# Tuning a minibinder against a YwqK family antitoxin

The target is a YwqK family antitoxin from a Fusobacterium toxin-antitoxin system.

Target sequence: MKKIVVFLSFLIFSWLGEASTGVEYTQLEEKDGTVYYRGEKYTGKVSRGKDRYYYENGKANGTWLWFYPNGNLKTIETWKEGKLQGKYILYLENGNPVMKTSYWKGKDMGEYLLYYPNGMLRVKGRYEYGKPIGVWEYYTETGKLKAKGKEVL

Starting binder: MRKILKEYKNVSLEEAKKISEETGKELAKKGFSERFIGIAMLREFEFLPSDSDDELPNVDIETNFVNKETGEVVHILVKKNGDKYDVWVAKQ

Predicted complex (target, then binder):
């Protein structure tokens, strides 16, 4: 918990503190999945309302932050060369997590966590390049393990 | 607190699979993009003993769908009831 809070604060602070501005999303032109600024592939920070994006050579890259209209953090995405790669976290407006997962080259990869609205873990499992693997665990709203299963195919 | 959207009682396994597939397609039209282990894999999913005493025979199978735009979670719950199945579609 402490490291997560500090990490999130650092990311947001770095964006606001280091960004003079980057560019607004409306200043970019997208062609065939690549974004351009004034005719050149864009590298740098982008803002769209409260949301914060980053591109490298016109492709999604780095950490992307999405916000609810009320200003609360909605999504943390990690991108590499136009594909999700790294951690992905989705929150409710109240700040409780919905889902934590990871991607590698656009596919689910690694640990998968799904939560109840009260913040308790609901599902824990693991993916390997888009496929569920190993033992998956299912919990009650009070945190008791209610089932385990694994894919046999 | 979850909200039950649909309930199907005493259906066959094949009917439960069909309900799950059709529900998943409808959810996809509404922007639900994630798929997780669920009823379509029921015959291919081996259940392991629970650490909880005396909970094993009525293991619920659930498939979870997440709408990344809204944070909404919908799940399909399947419970074996004798030779038949009960299916619920519920909003988290």
């Amino acid at each position: 918990m402490k490291k997560i809070v500090v990490f999130l604060s650092f990311l947001i602070f770095s964006w606001l503190g280091e960004a003079s501005t980057g560019v607004e999303y409306t200043q970019l032109e997208e062609k065939d999945g690549t974004v351009y600024y004034r005719g050149e592939k864009y590298t740098g920070k982008v803002s769209r309302g409260k949301d914060r994006y980053y591109y490298e050579n016109g492709k999604a890259n780095g950490t992307w932050l999405w916000f609810y209209p009320n200003g609360n953090l909605k999504t943390i995405e990690t991108w590499k060369e136009g594909k999700l790669q790294g951690k992905y976290i989705l929150y409710l407006e109240n700040g409780n997590p919905v889902m934590k997962t990871s991607y590698w080259k656009g596919k689910d990869m690694g640990e998968y966590l799904l939560y109840y609205p009260n913040g308790m873990l609901r599902v824990k499992g693991r993916y390997e390049y888009g496929k569920p693997i190993g033992v998956w665990e299912y919990y009650t709203e009070t945190g008791k393990l209610k089932a385990k299963g694994k894919e046999v195919l | 607190m979850r909200k039950i959207l649909k309930e199907y009682k005493n259906v066959s396994l094949e009917e439960a699979k069909k309900i799950s597939e059709e529900t998943g397609k409808e959810l996809a039209k509404k922007g639900f993009s994630e798929r997780f282990i669920g009823i379509a894999m029921l015959r291919e999913f081996e259940f392991l003993p629970s650490d909880s005493d005396d909970e094993l025979p009525n293991v619920d199978i659930e498939t979870n769908f997440v709408n990344k735009e809204t944070g909404e979670v919908v799940h399909i719950l399947v419970k074996k009831n004798g030779d038949k199945y009960d299916v619920w579609v519920a909003k988290q």

Every structure and effect on binding here is a computed estimate, not a measurement.

## E46→L + V59→S

Problem: My colleague expects E46→L + V59→S to bind more poorly than the starting binder, our first template. Is that so?

Solution: Yes, predicted binding is far poorer. Binder E46 shares a backbone hydrogen bond with target K150, and loop residue V59 grazes target A147. The mutant cannot be placed reliably, so contacts do not explain the loss.

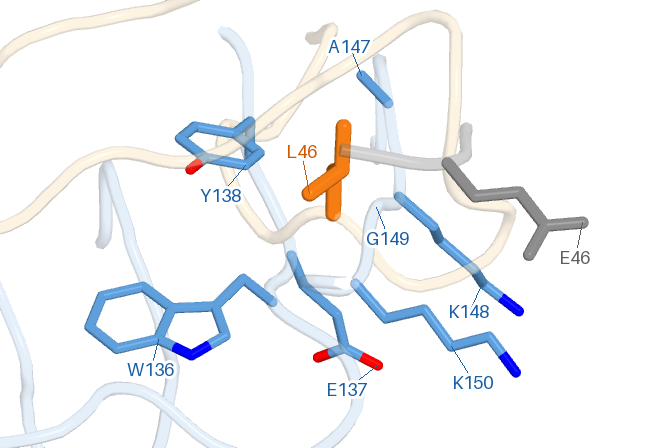
E46→L is laid onto the template's pose near target K148 and K150, with the old side chain gray, the new one orange and target residues blue. In every panel, a dashed line is a polar contact in that particular model; only those that persist from model to model count as bonds in the text.

## E34→T + E46→N + Q92→E

Problem: The claim is that E34→T + E46→N + Q92→E makes a better binder. Agree or disagree?

Solution: Disagree; it is predicted to bind far worse. Binder E34 has no stable contact, but terminal Q92 hydrogen-bonds to target R122 and the Y115 backbone. Glutamate lacks glutamine's hydrogen-bond donor, though with three swaps and no dependable placement the cause stays open.

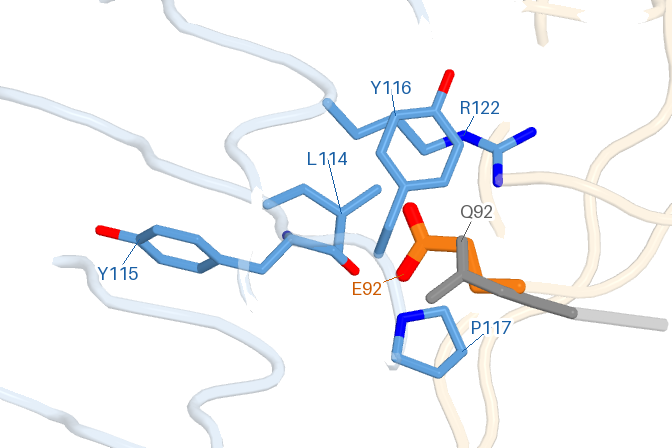
Q92→E is laid onto the template's pose beside target Y115, P117 and R122.

## E44→F + E62→M + Q92→E

Problem: Does the binder bind better with E44→F + E62→M + Q92→E?

Solution: No, modelled binding is much worse. Binder E44 bonds to target V152 through the backbone, and strand residue E62 forms a salt bridge with target R122. Methionine cannot keep that bridge, a plausible cost, but the swaps come together and the mutant's placement is uncertain.

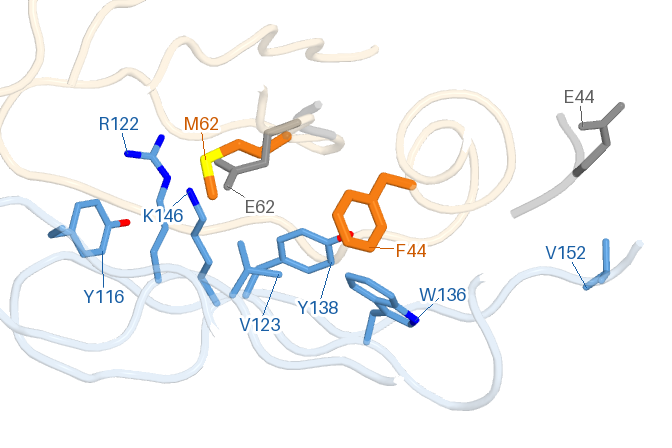
E44→F + E62→M is laid onto the template's pose with target R122, Y138 and V152.

## E46→L

Problem: How would you characterise the impact of E46→L alone on the bound state?

Solution: Its predicted stability is about the same. The binder shifts, losing the backbone bonds to target K150 and V152, while binder R35 gains a salt bridge to target D108. These changes may offset each other. Leucine alone evidently does not account for the first mutant's loss.

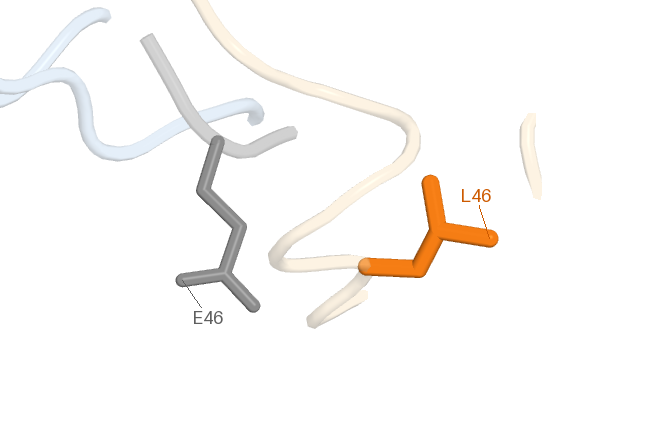
E46→L is shown with the old binder laid onto the new pose.

## E46→S + L48→I

Problem: What does E46→S + L48→I do to the strength of the complex?

Solution: Nothing notable is predicted. Both binder strand positions lose their backbone bonds to target K150 and K148, and I48 only brushes target L145 and K146. The shifted binder again pairs R35 with target D108, perhaps compensating.

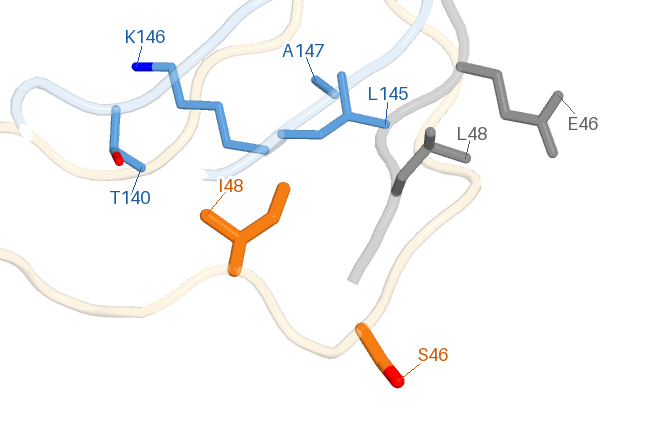
E46→S + L48→I appears near target L145 and K146, with the old binder laid onto the new pose.

## D51→V

Problem: A colleague thinks the D51→V mutant binds more poorly than the template. What is your opinion?

Solution: Predicted binding is comparable. Binder loop residue D51 has no lasting partner, and valine merely skims target T140 and K146. As the binder shifts, R35 gains its bridge to target D108 and L48 loses its backbone bond to target K148, apparently an even trade.

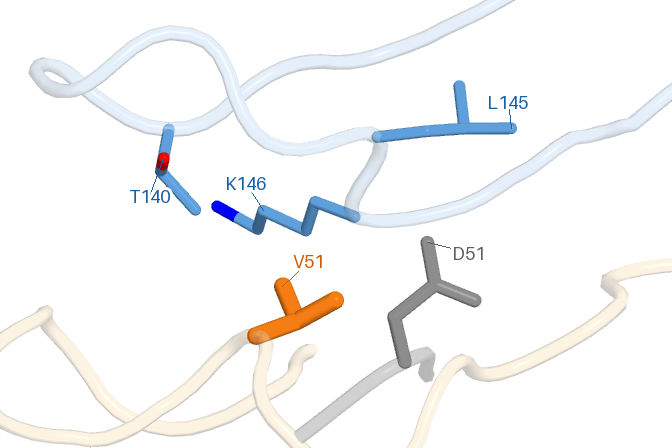
D51→V appears near target T140 and K146, with the old binder laid onto the new pose.

## F36→G

Problem: Someone claims that F36→G improves on the template. Do you agree?

Solution: Agree, predicted binding is far better, and this mutant becomes the template. Binder F36 rests against target M99, whereas G36 hydrogen-bonds through its backbone to target Y127. The binder moves: R35 bridges to target D108, E46 switches its backbone bond from target K150 to K148, and E44 releases target V152. Trading a bulky ring for flexible glycine may let the loop settle more closely.

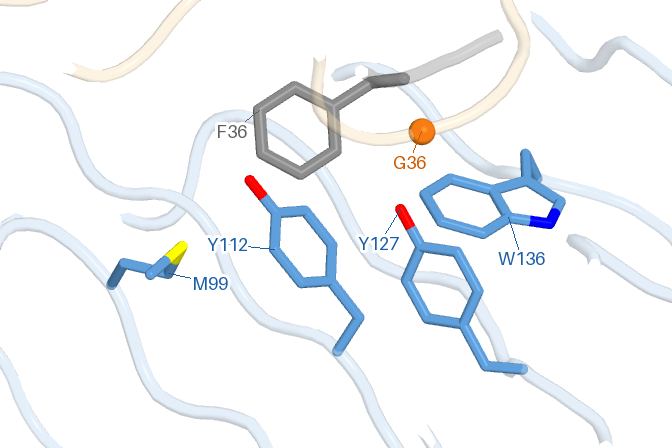
F36→G is shown among target M99, Y112, Y127 and W136.

## D54→W + K68→M

Problem: Is the target bound better with D54→W + K68→M?

Solution: No, the prediction is about the same. Binder D54 grazes target K146, while tryptophan finds no steady partner. Binder M68 keeps lysine's contact with target Y88 and exchanges a hydrogen bond to target Y103 for contact with M99, so nonpolar packing may replace the polar link.

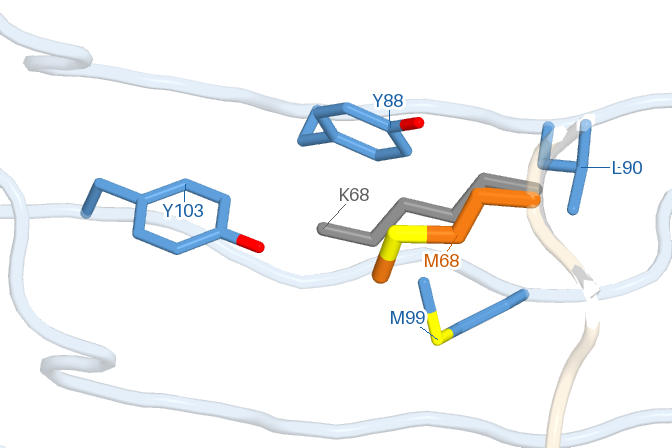
K68→M is shown beside target Y88, M99 and Y103.

## R43→K + N64→Y

Problem: How does R43→K + N64→Y affect the bound state?

Solution: It is predicted to be greatly destabilised. Binder R43 lightly touches target K150 and V152, while strand residue N64 sits against target L114. Tyrosine may be too large there, but that swap is not isolated and the mutant has no reliable placement.

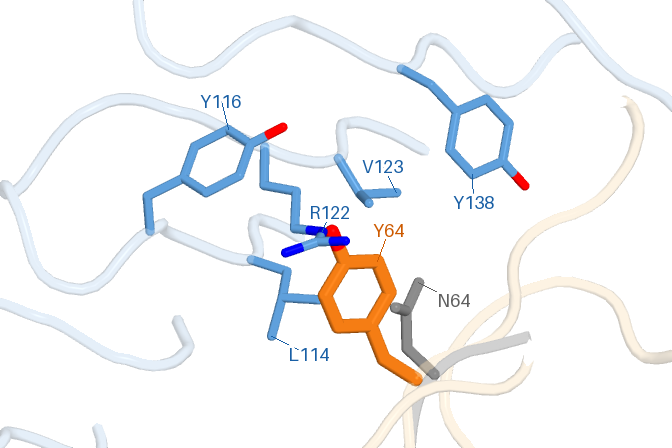
N64→Y is laid onto the template's pose near target L114, Y116 and R122.

## R43→E + P57→D

Problem: What happens to the strength of the complex with R43→E + P57→D?

Solution: Its computed strength rises greatly, and both swaps enter the template. Binder position 43 stays marginal, brushing target V152, while D57 reaches target K146 where proline had no stable contact. Binder E44 regains its backbone bond to target V152, and F45 meets target P132 and I133. Added negative charge probably suits this lysine-rich stretch, though neither swap can take sole credit.

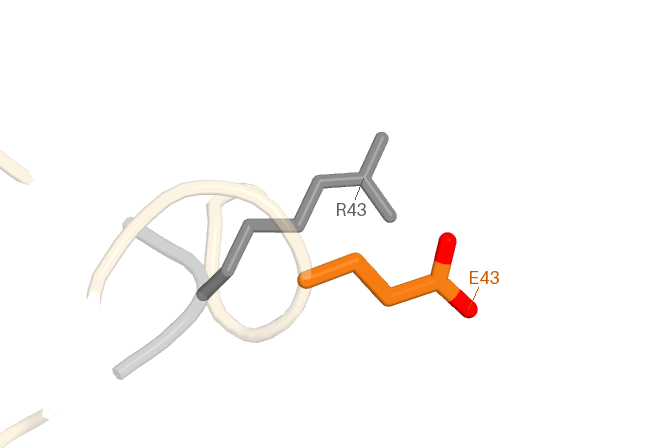
R43→E is shown with the old binder laid onto the new pose.

## E46→L + D53→H

Problem: Is it true, as my colleague suspects, that E46→L + D53→H binds more poorly than the template?

Solution: Yes, predicted binding is poorer. Binder position 53 has no steady contact either way. L46 loses the backbone bond to target K150, and E44 loses its own to target V152. Leucine was tolerated earlier, so either this template depends more on that pairing or histidine contributes.

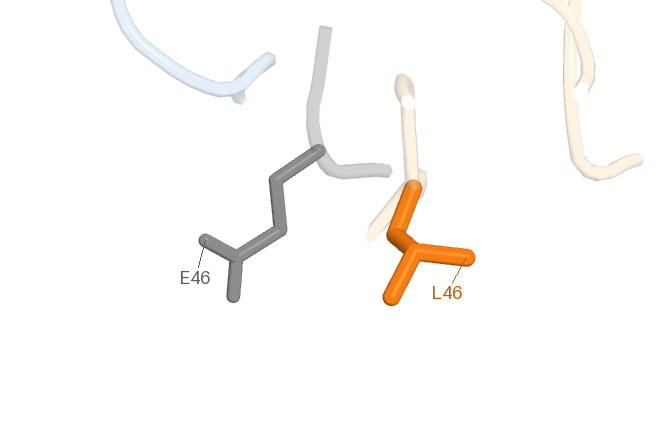
E46→L is shown with the old binder superimposed on the new pose.

## I37→M

Problem: Consider the claim that I37→M makes a better binder. Agree or disagree?

Solution: Disagree; it is expected to bind worse. Both side chains contact target W136, but binder M41 and F45 leave target P132, and E44 loses its bond to target V152. Branched isoleucine may brace this loop better than flexible methionine.

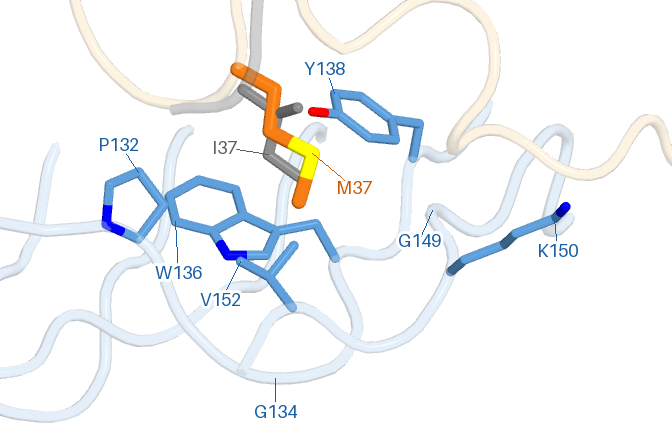
I37→M is shown with target P132, W136 and V152.

## S50→L + G71→P + Q92→D

Problem: Does binding improve with S50→L + G71→P + Q92→D?

Solution: No, it is predicted to worsen. Binder L50 lies against target K144 and K146 but loses serine's hydrogen bond to the K146 backbone. P71 presses on target Y68 and L90, where glycine made only faint contacts. D92 trades hydrogen bonds for a salt bridge to target R122. Proline may distort its strand, but no swap is tested alone.

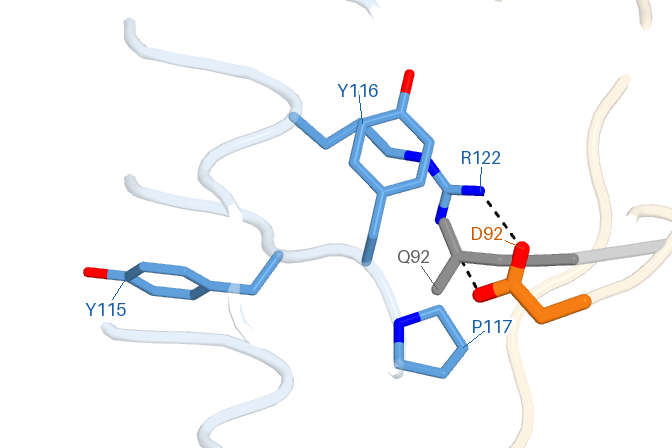
Q92→D is shown beside target Y115, P117 and R122.

## L48→I + S50→L + H75→E

Problem: How would you describe the effect of L48→I + S50→L + H75→E on the bound state?

Solution: The modelled bound state is stabilised, and all three swaps join the template. Binder I48 keeps the backbone bond to target K148 and leans on K150. L50 contacts target L145 and pairs backbones with K146. E75 turns histidine's hydrogen bond with target R122 into a salt bridge. Longer strand pairing and better charge matching could both help.

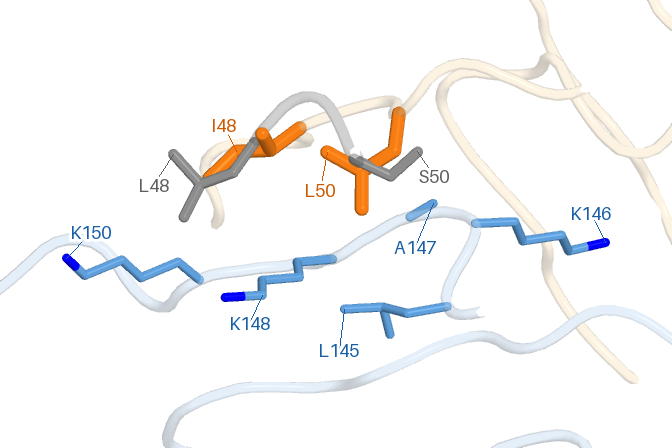
L48→I + S50→L is shown along target L145, K146, K148 and K150.

## R2→K + F47→A + F65→L

Problem: What does R2→K + F47→A + F65→L do to the complex?

Solution: It weakens the predicted complex greatly. Binder position 2 remains positive near target R122 and K146, position 47 still only skims the target, and position 65 has no steady contact. These direct contacts explain little. The phenylalanines may support the binder's own fold, which would fit F45 slipping off target P132 and I133.

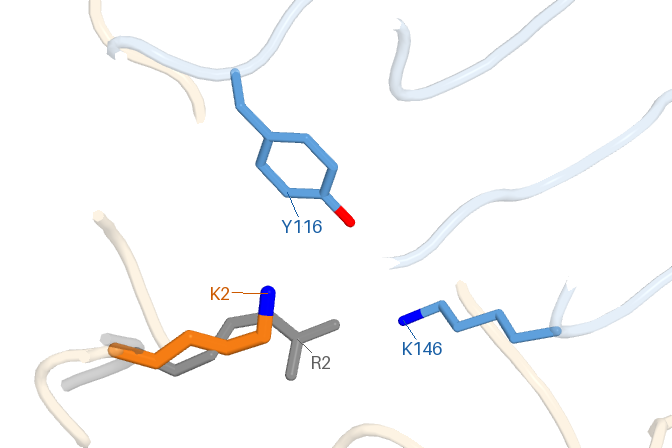
R2→K is shown near target Y116 and K146.

## E69→Y

Problem: My colleague believes E69→Y binds more poorly than the template. Would you say so?

Solution: Yes, computed binding is poorer. Binder loop residue E69 holds target K74 by a salt bridge and a backbone hydrogen bond, while tyrosine only grazes target Y68 and K74. Binder K68 also loses target Y88 and Y103, suggesting that the charge pair anchors this loop.

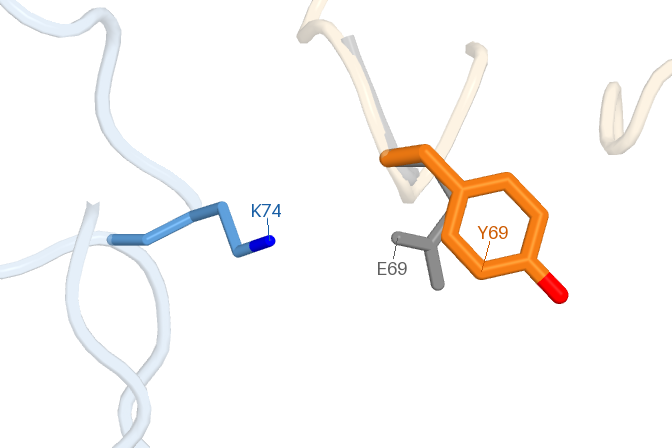
E69→Y is shown beside target K74.

## E46→D + E62→M

Problem: The claim is that E46→D + E62→M outperforms the template. Do you agree?

Solution: Disagree; predicted binding is far worse. Binder M62 keeps contact with target Y138 but forfeits glutamate's salt bridges to target R122 and K146. At binder position 46, the backbone bond moves from target K150 to K148. That move also accompanied a gain earlier, so the lost bridges seem the likelier cause, though this is unproven.

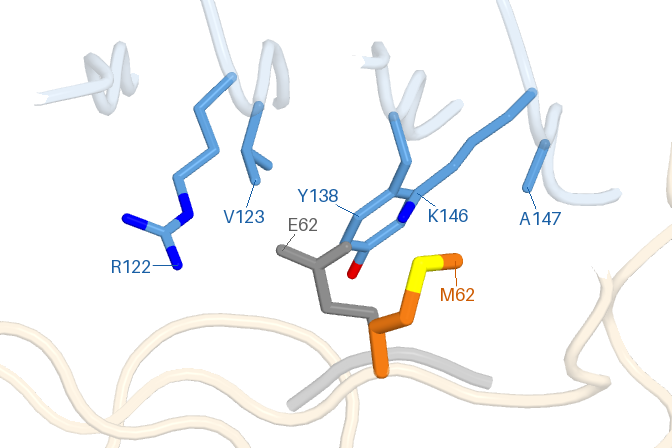
E62→M is shown among target R122, Y138 and K146.

## What this target wants

The best design carries F36→G + R43→E + L48→I + S50→L + P57→D + H75→E. It is predicted to bind far better than the start, with a confidently modelled interface.

Final binder: MRKILKEYKNVSLEEAKKISEETGKELAKKGFSERGIGIAMLEEFEFIPLDSDDELDNVDIETNFVNKETGEVVEILVKKNGDKYDVWVAKQ

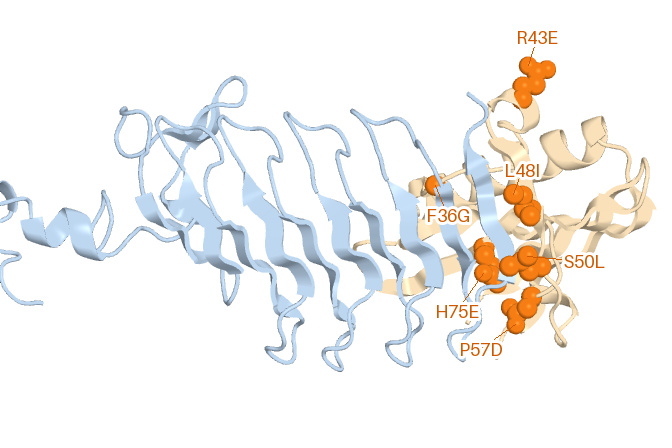
The final complex shows the target in pale blue and the binder in pale orange, with side chains that differ from the start as orange spheres.

The predictions favor acidic binder residues facing the target's positive charges: D57 at K146, E62 at R122 and K146, E69 at K74, and E75 at R122. Only E69 is tested by a single swap. Binder R35 supplies the reverse pairing with target D108.

They also favor backbone pairing from binder E44, E46, I48 and L50 to target V152, K150, K148 and K146. Nearby, the binder does better with glycine than phenylalanine at 36, and with isoleucine than methionine at 37, against target W136. Nonpolar binder residues M41 and F45 cover target P132.

The predictions argue against giving up the charge at binder position 69 and probably 62. On the less certain evidence of combined swaps, they also discourage a bulky ring at 64, proline at 71, an acid at 92, and removing the phenylalanines at 47 and 65.